Biochemist: The target is an RNase H type-1 domain-containing protein from a Chloroflexota bacterium: MEATLYFDGGIREGIMAYGWLLCNSDDESEVIASGHRTCGTGTSNIAEYRALIAGLQGSLKTGVDIIHIIGDSQLVVKQVTKAFKVNKPELKRHRNRVLELLEQLEDFTIKWVPRRKNKRADALVNEVFERRKGKCSKQKRKRHRKDLRQRS

The starting design is a 68-residue minibinder: QNEFFRFTEIEKEVVRLRKEVIQKIEGNPKASSELRPILEEIFDLFMEGKLSSEETLALFKKILAALQ

Predicted complex (target, then binder):
Amino acid sequence: MEATLYFDGGIREGIMAYGWLLCNSDDESEVIASGHRTCGTGTSNIAEYRALIAGLQGSLKTGVDIIHIIGDSQLVVKQVTKAFKVNKPELKRHRNRVLELLEQLEDFTIKWVPRRKNKRADALVNEVFERRKGKCSKQKRKRHRKDLRQRS
Amino acid sequence: QNEFFRFTEIEKEVVRLRKEVIQKIEGNPKASSELRPILEEIFDLFMEGKLSSEETLALFKKILAALQ
Repeated sequence: MEATLYFDGGIREGIMAYGWLLCNSDDESEVIASGHRTCGTGTSNIAEYRALIAGLQGSLKTGVDIIHIIGDSQLVVKQVTKAFKVNKPELKRHRNRVLELLEQLEDFTIKWVPRRKNKRADALVNEVFERRKGKCSKQKRKRHRKDLRQRS
Repeated sequence: QNEFFRFTEIEKEVVRLRKEVIQKIEGNPKASSELRPILEEIFDLFMEGKLSSEETLALFKKILAALQ
């Protein structure tokens, strides 16, 4: 069976989050596994790498051995495919971890796409952040009236 | 813009053997501190196309044999 892994990472207010889903390549409405969560503080590039790492780890647990990987991070795809040299040690460690996971697959492909073609993974990331914003949006409306009168 | 990439079987073996060396030194802080920079440099040269897959495998095999 062939599967397709979508991954996405993001950062808002210094907090990284990721989302991934593994679908049957012949019927992408069939989600085999998925995950999303906050994953610490860092950069958007590290968040993207952590999304890919988490997605590969989750995919390997399903026993699927041929995976088509899709993300909207050009940097991650190009660093993994040797098109970009990697100089920063933290990025190297994450790239090398991805390669260790990819080696365990019988076969894979990887490509980047525009964000509009990665909507479900993007939605998982947004869901993590919206849970935090839901609380903040209520406080923001109250705070907006308060801000007009100066803070104490 | 779509990028396609596949490991050859020999490239998979390079990545696998590197992981095996790392796992073997993980319980030995002295070996880990001495060998991790060397493994990193060898693997960087491999990823940059400056070492062949065969040369890289041979280096990792020698390191692994020395750890026995």

Where do they meet?

Structural biologist: The binder's N-terminal loop lies along the target strand around Thr109. Its first two helices face a target helix bearing Leu99 and Glu103, with target Lys82, Lys85 and Lys92 beside the second. All structures and binding effects here are computed, with none tested experimentally.

Biochemist: Which way does binding move with the binder mutations Asn2 to Pro and Phe4 to Trp?

Structural biologist: Upward, by prediction, making this the best design so far. Phe4 met only target Thr109; the larger tryptophan also covers His68, Ile70, Ile110 and Lys111. Pro2 merely grazes target Lys111, which Asn2 rested against. Binder Lys12 gains a salt bridge to target Asp107. The broader ring probably helps, though the mutations come together.

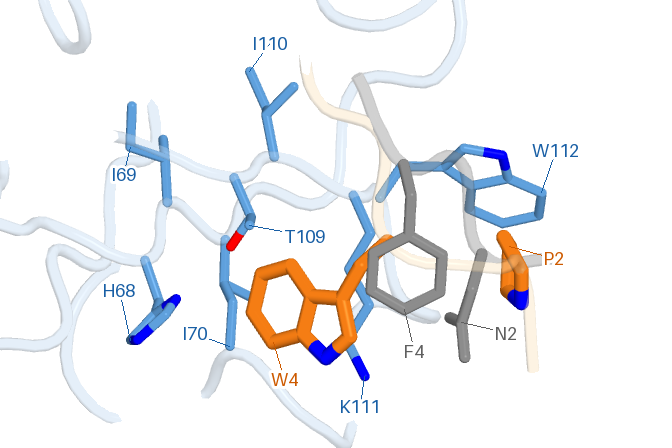
Phe4 to Trp and Asn2 to Pro near target His68, Ile70 and Thr109 to Trp112, with old side chains gray, new ones orange and target residues blue. Throughout, dashed lines are the polar contacts of just the one model drawn; the text counts only contacts that most of the models share.

Biochemist: With Glu3 to Met and Arg16 to Leu, does it hold on differently?

Structural biologist: Its predicted hold weakens, so both are dropped. Either residue at 3 only brushes the target, and Leu16 meets target Glu103 as arginine did. Losing a positive charge beside that acid may matter, but the contacts don't settle it.

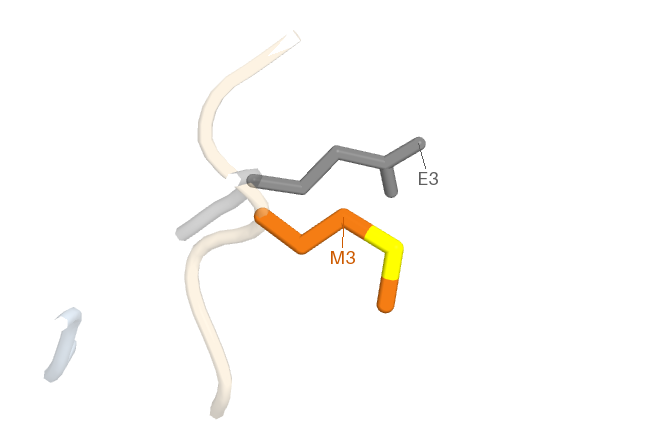
Glu3 to Met, with no target residue close enough to draw.

Biochemist: Predict the consequence of Met47 to Glu.

Structural biologist: Probably far weaker engagement, and the binder can't be placed reliably. Methionine nestles against target Lys82, Arg95 and Leu99. Despite the positive neighbors, that spot seems to suit a greasy chain, which avoids the cost of burying a charge. Met47 stays.

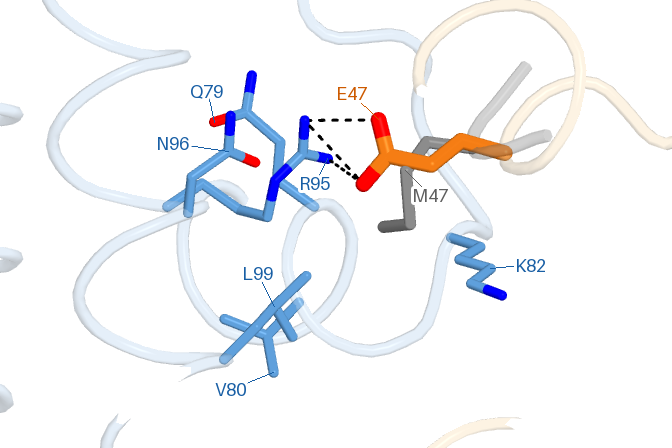
Met47 to Glu among target Lys82, Arg95 and Leu99.

Biochemist: Does Glu11 to Gly raise, lower or preserve binding?

Structural biologist: It lowers predicted binding sharply, so Glu11 stays. The salt bridge to target Lys82 disappears. The binder's loop also shifts, with Phe5 losing its backbone hydrogen bond to target Ile110. Glycine may loosen the first helix too.

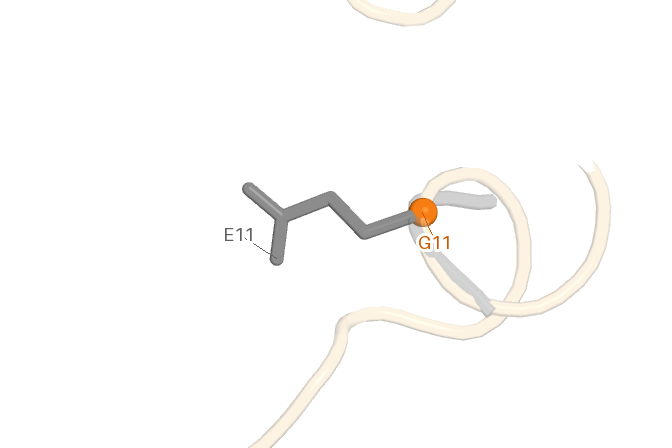
Glu11 to Gly, with the old binder laid onto the new pose and no target residue close enough to draw.

Biochemist: Where does binding go with Glu11 to Lys and Glu48 to Trp?

Structural biologist: Steeply down in the model, and neither is kept. Lys11 puts a like charge beside target Lys82, while Trp48 lies against target Lys85 as glutamate did. Repulsion at 11 would fit the glycine result, though tryptophan may contribute.

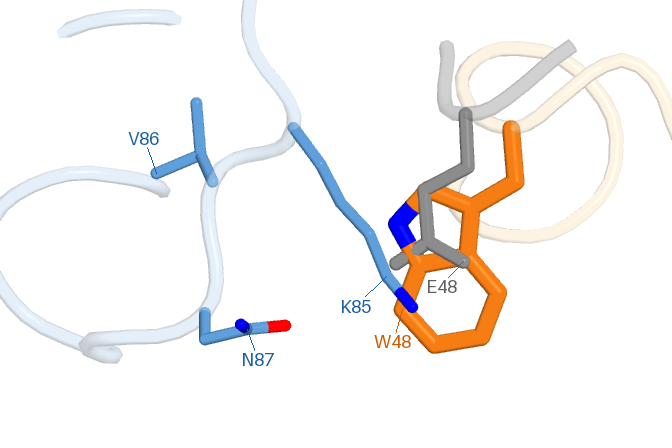
Glu48 to Trp beside target Lys85, Val86 and Asn87.

Biochemist: Does Phe46 to Met change the hold?

Structural biologist: The predicted hold is far weaker, so Phe46 stays. Its ring rests against target Lys82, whereas methionine finds no lasting contact. A flat, rigid face probably supports the lysine's long chain better.

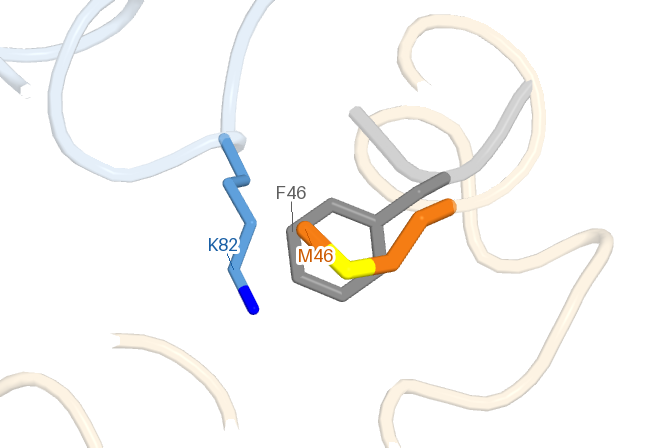
Phe46 to Met beside target Lys82.

Biochemist: What follows from Phe43 to Tyr and Glu48 to Thr?

Structural biologist: Probably weaker engagement, so we keep neither. Tyr43 still meets target Asn96 and Leu99, and Thr48 still meets target Lys85, leaving the drop unexplained by contacts. The added hydroxyl or lost charge could be responsible.

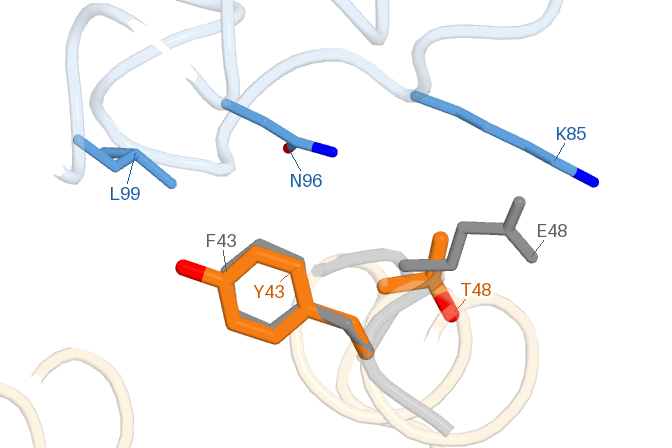
Phe43 to Tyr and Glu48 to Thr near target Lys85, Asn96 and Leu99.

Biochemist: Consider Lys12 to Tyr with Arg16 to Gln. Is binding raised, lowered or preserved?

Structural biologist: Greatly lowered, by prediction, with no dependable placement, so both are discarded. Lys12 paired with target Asp107, and Arg16 lay against target Glu103. This acidic patch plausibly favors their positive charges, though I can't separate the two.

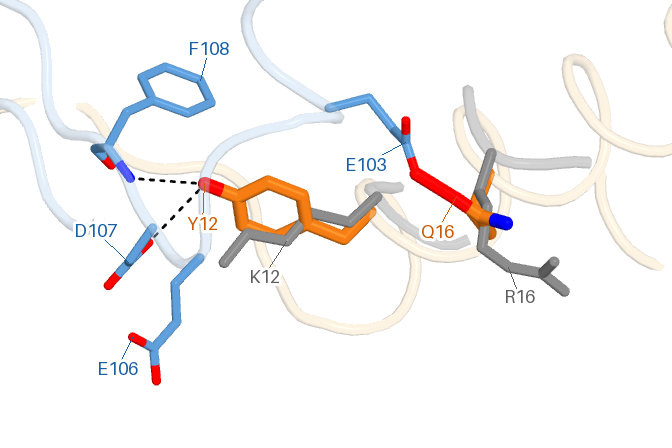
Lys12 to Tyr and Arg16 to Gln facing target Glu103, Glu106 and Asp107.

Biochemist: Which direction with Asp44 to Ser and Glu48 to Gln?

Structural biologist: Far downward in the model, and the binder's position becomes uncertain. Asp44 formed salt bridges with target Lys92 and Arg95, and Glu48 adjoined target Lys85. Neutral replacements presumably forfeit that attraction, so both acids stay.

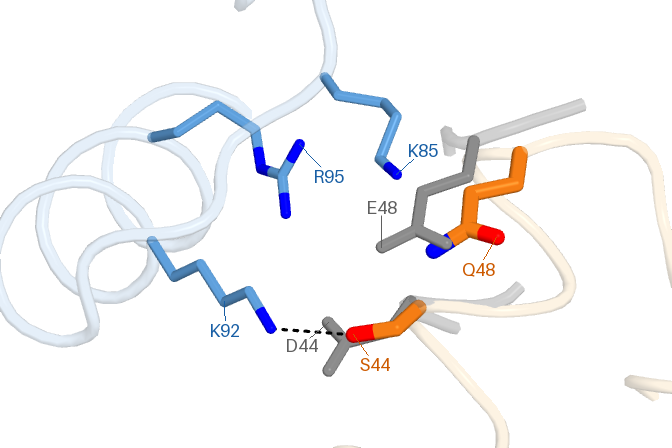
Asp44 to Ser and Glu48 to Gln facing target Lys85, Lys92 and Arg95.

Biochemist: Is the hold any different with Trp4 to Ile and Phe43 to Leu?

Structural biologist: It is predicted to be much weaker, and both rings stay. Ile4 reaches only target Thr109. Leu43 loses target Leu99 and just skims Asn96, and binder Lys12 loses its bridge to target Asp107. Hydrophobicity without reach seems insufficient, though either mutation could dominate.

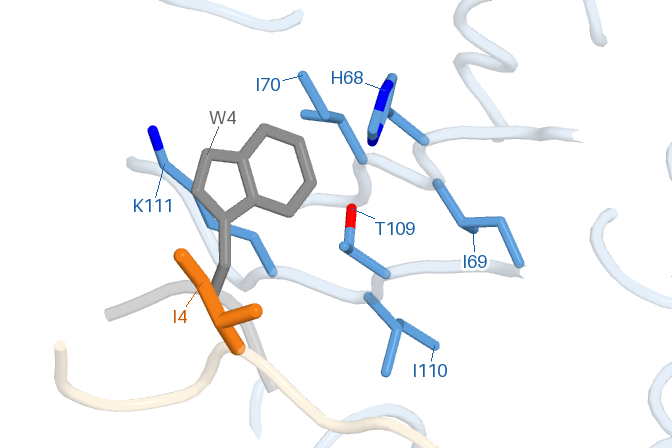
Trp4 to Ile beside target His68, Ile70 and Thr109 to Lys111.

Biochemist: Predict the effect of Glu48 to Gln alone.

Structural biologist: Probably weaker engagement, so it is dropped. Glutamine is similar in size but hardly reaches target Lys85, suggesting the charge matters. The loss is smaller than when paired with Asp44 to Ser, which implicates Asp44 too.

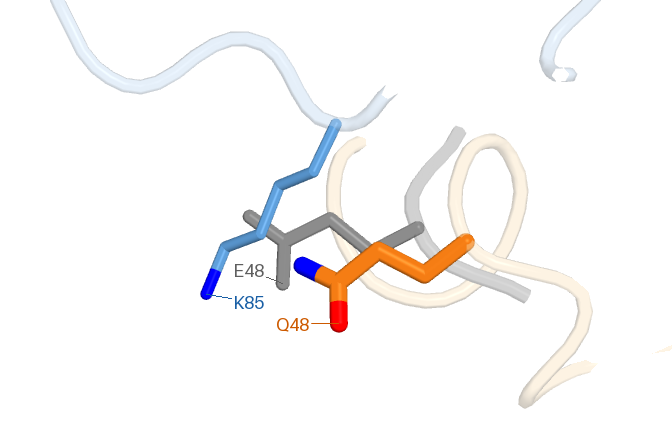
Glu48 to Gln beside target Lys85.

Biochemist: Does Gly49 to Asn raise, lower or preserve binding?

Structural biologist: It raises predicted binding, giving the best design so far. Glycine, in the loop after the second helix, made no consistent contact. Asparagine hydrogen-bonds to both the backbone and side chain of target Lys82, which likely explains the gain.

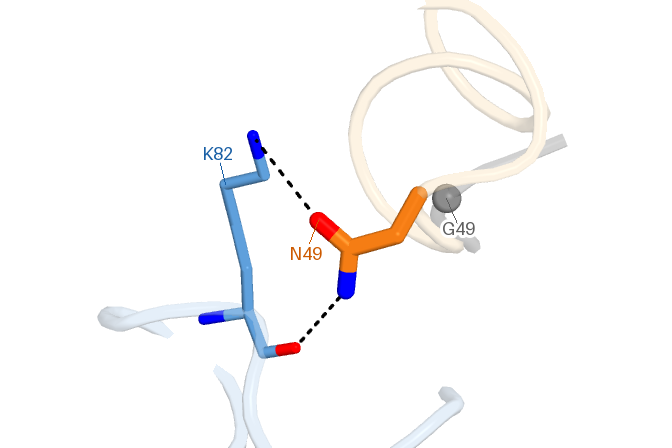
Gly49 to Asn beside target Lys82.

Biochemist: Which way with Pro2 to Asn and Val15 to Ile?

Structural biologist: Strongly upward in the model, and both join the best design so far. Position 2 still grazes target Lys111 and Trp112, and Ile15 meets target Leu99 and Glu103 as valine did. Its extra carbon may fit more snugly, but unchanged partners neither explain the size of the gain nor show which mutation earns it.

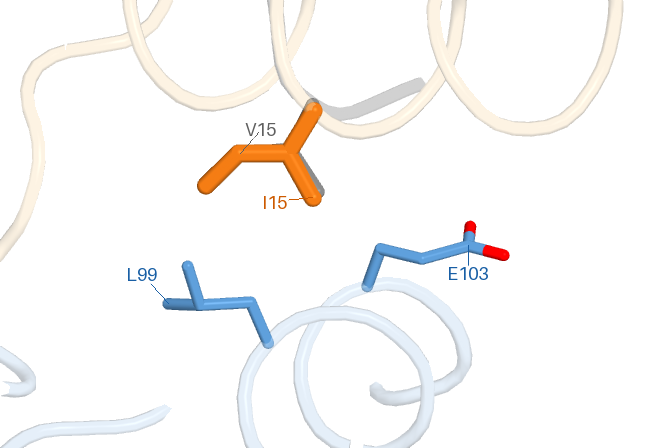
Val15 to Ile against target Leu99 and Glu103.

Biochemist: Does Lys19 to Val alter the hold?

Structural biologist: The predicted hold improves, making this the best design so far. Lysine's salt bridge to target Glu103 gives way to valine resting against target Glu100 and Glu103, and binder Phe7 picks up target Thr81. Close packing may be worth more here than a flexible charge pair.

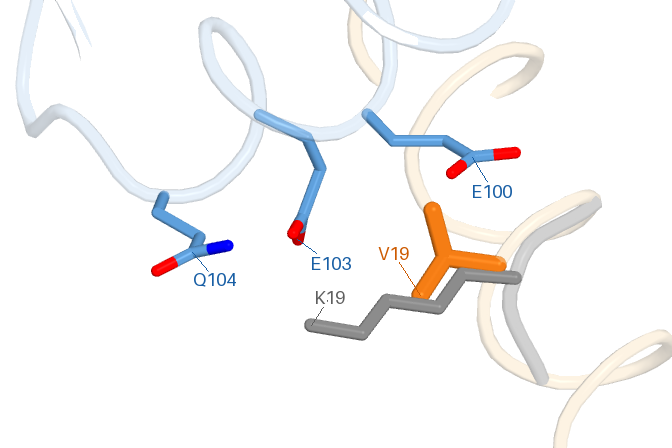
Lys19 to Val near target Glu100, Glu103 and Gln104.

Biochemist: What would you expect from Trp4 to Glu and Asn49 to Lys?

Structural biologist: Probably weaker engagement, so neither is kept. Glu4 retains only target Thr109. Lys49 touches target Lys82 without asparagine's hydrogen bonds, and binder Asp44 loses its bridge to target Arg95. Either mutation could account for the drop.

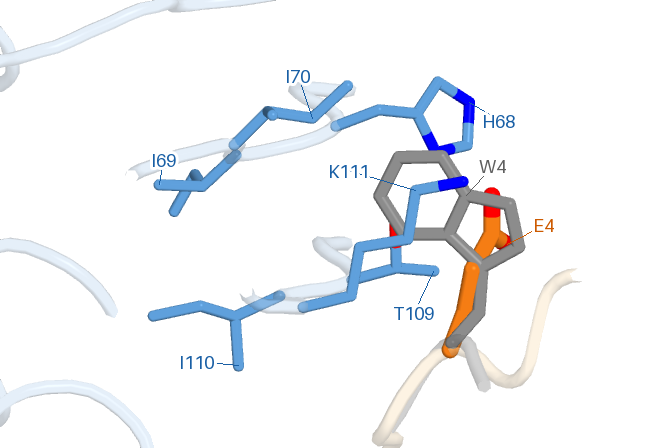
Trp4 to Glu beside target His68, Ile70 and Thr109 to Lys111.

Biochemist: Consider Trp4 to Lys with Glu48 to Asp. What happens to binding?

Structural biologist: It falls, by prediction, and both are dropped. Asp48 keeps the charge and the contact with target Lys85, while Lys4 reaches only target Thr109. Lost coverage of the strand seems the likelier cause, though aspartate's shorter reach may contribute.

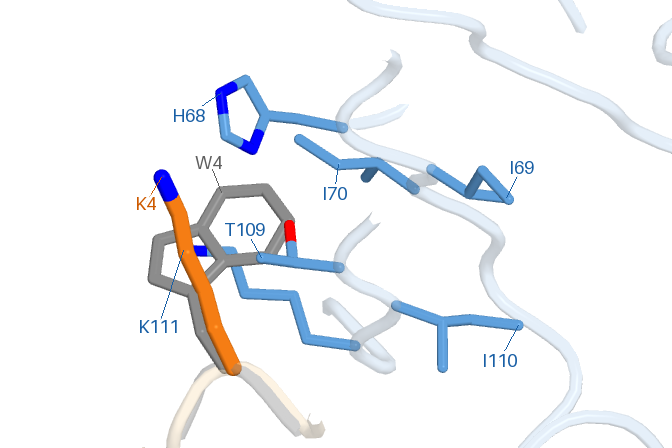
Trp4 to Lys beside target His68, Ile70 and Thr109 to Lys111.

Biochemist: Which design is best overall?

Structural biologist: The one carrying Phe4 to Trp, Val15 to Ile, Lys19 to Val and Gly49 to Asn, with Asn2 restored. Its modeled interface is confident, and its predicted binding far exceeds the starting design's: QNEWFRFTEIEKEVIRLRVEVIQKIEGNPKASSELRPILEEIFDLFMENKLSSEETLALFKKILAALQ

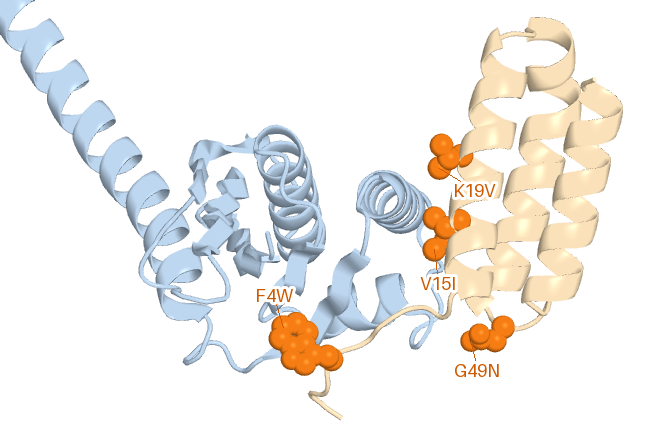
The whole final complex, with the target pale blue, the binder pale orange and side chains that differ from the start as orange spheres.

Biochemist: What does this target want from a binder?

Structural biologist: The predictions favor a broad aromatic at binder position 4 across the target strand, beside Phe5's backbone bond to target Ile110. Around target Leu99, they favor nonpolar residues: binder Phe7, Ile15, Phe43 and Met47, with compact Val19 farther along the helix. Target Lys82 is best served by an acid at 11, a ring at 46 and asparagine at 49. Acids at 44 and 48 suit target Lys92, Arg95 and Lys85, while positive residues at 12 and 16 appear to suit target Asp107 and Glu103.

The predictions argue against smaller side chains at 4 or 46, a negative charge at 47, and removing the acids at 11, 44 or 48. Evidence from paired mutations, including everything at 4, 12, 15, 16, 43 and 44, is less certain.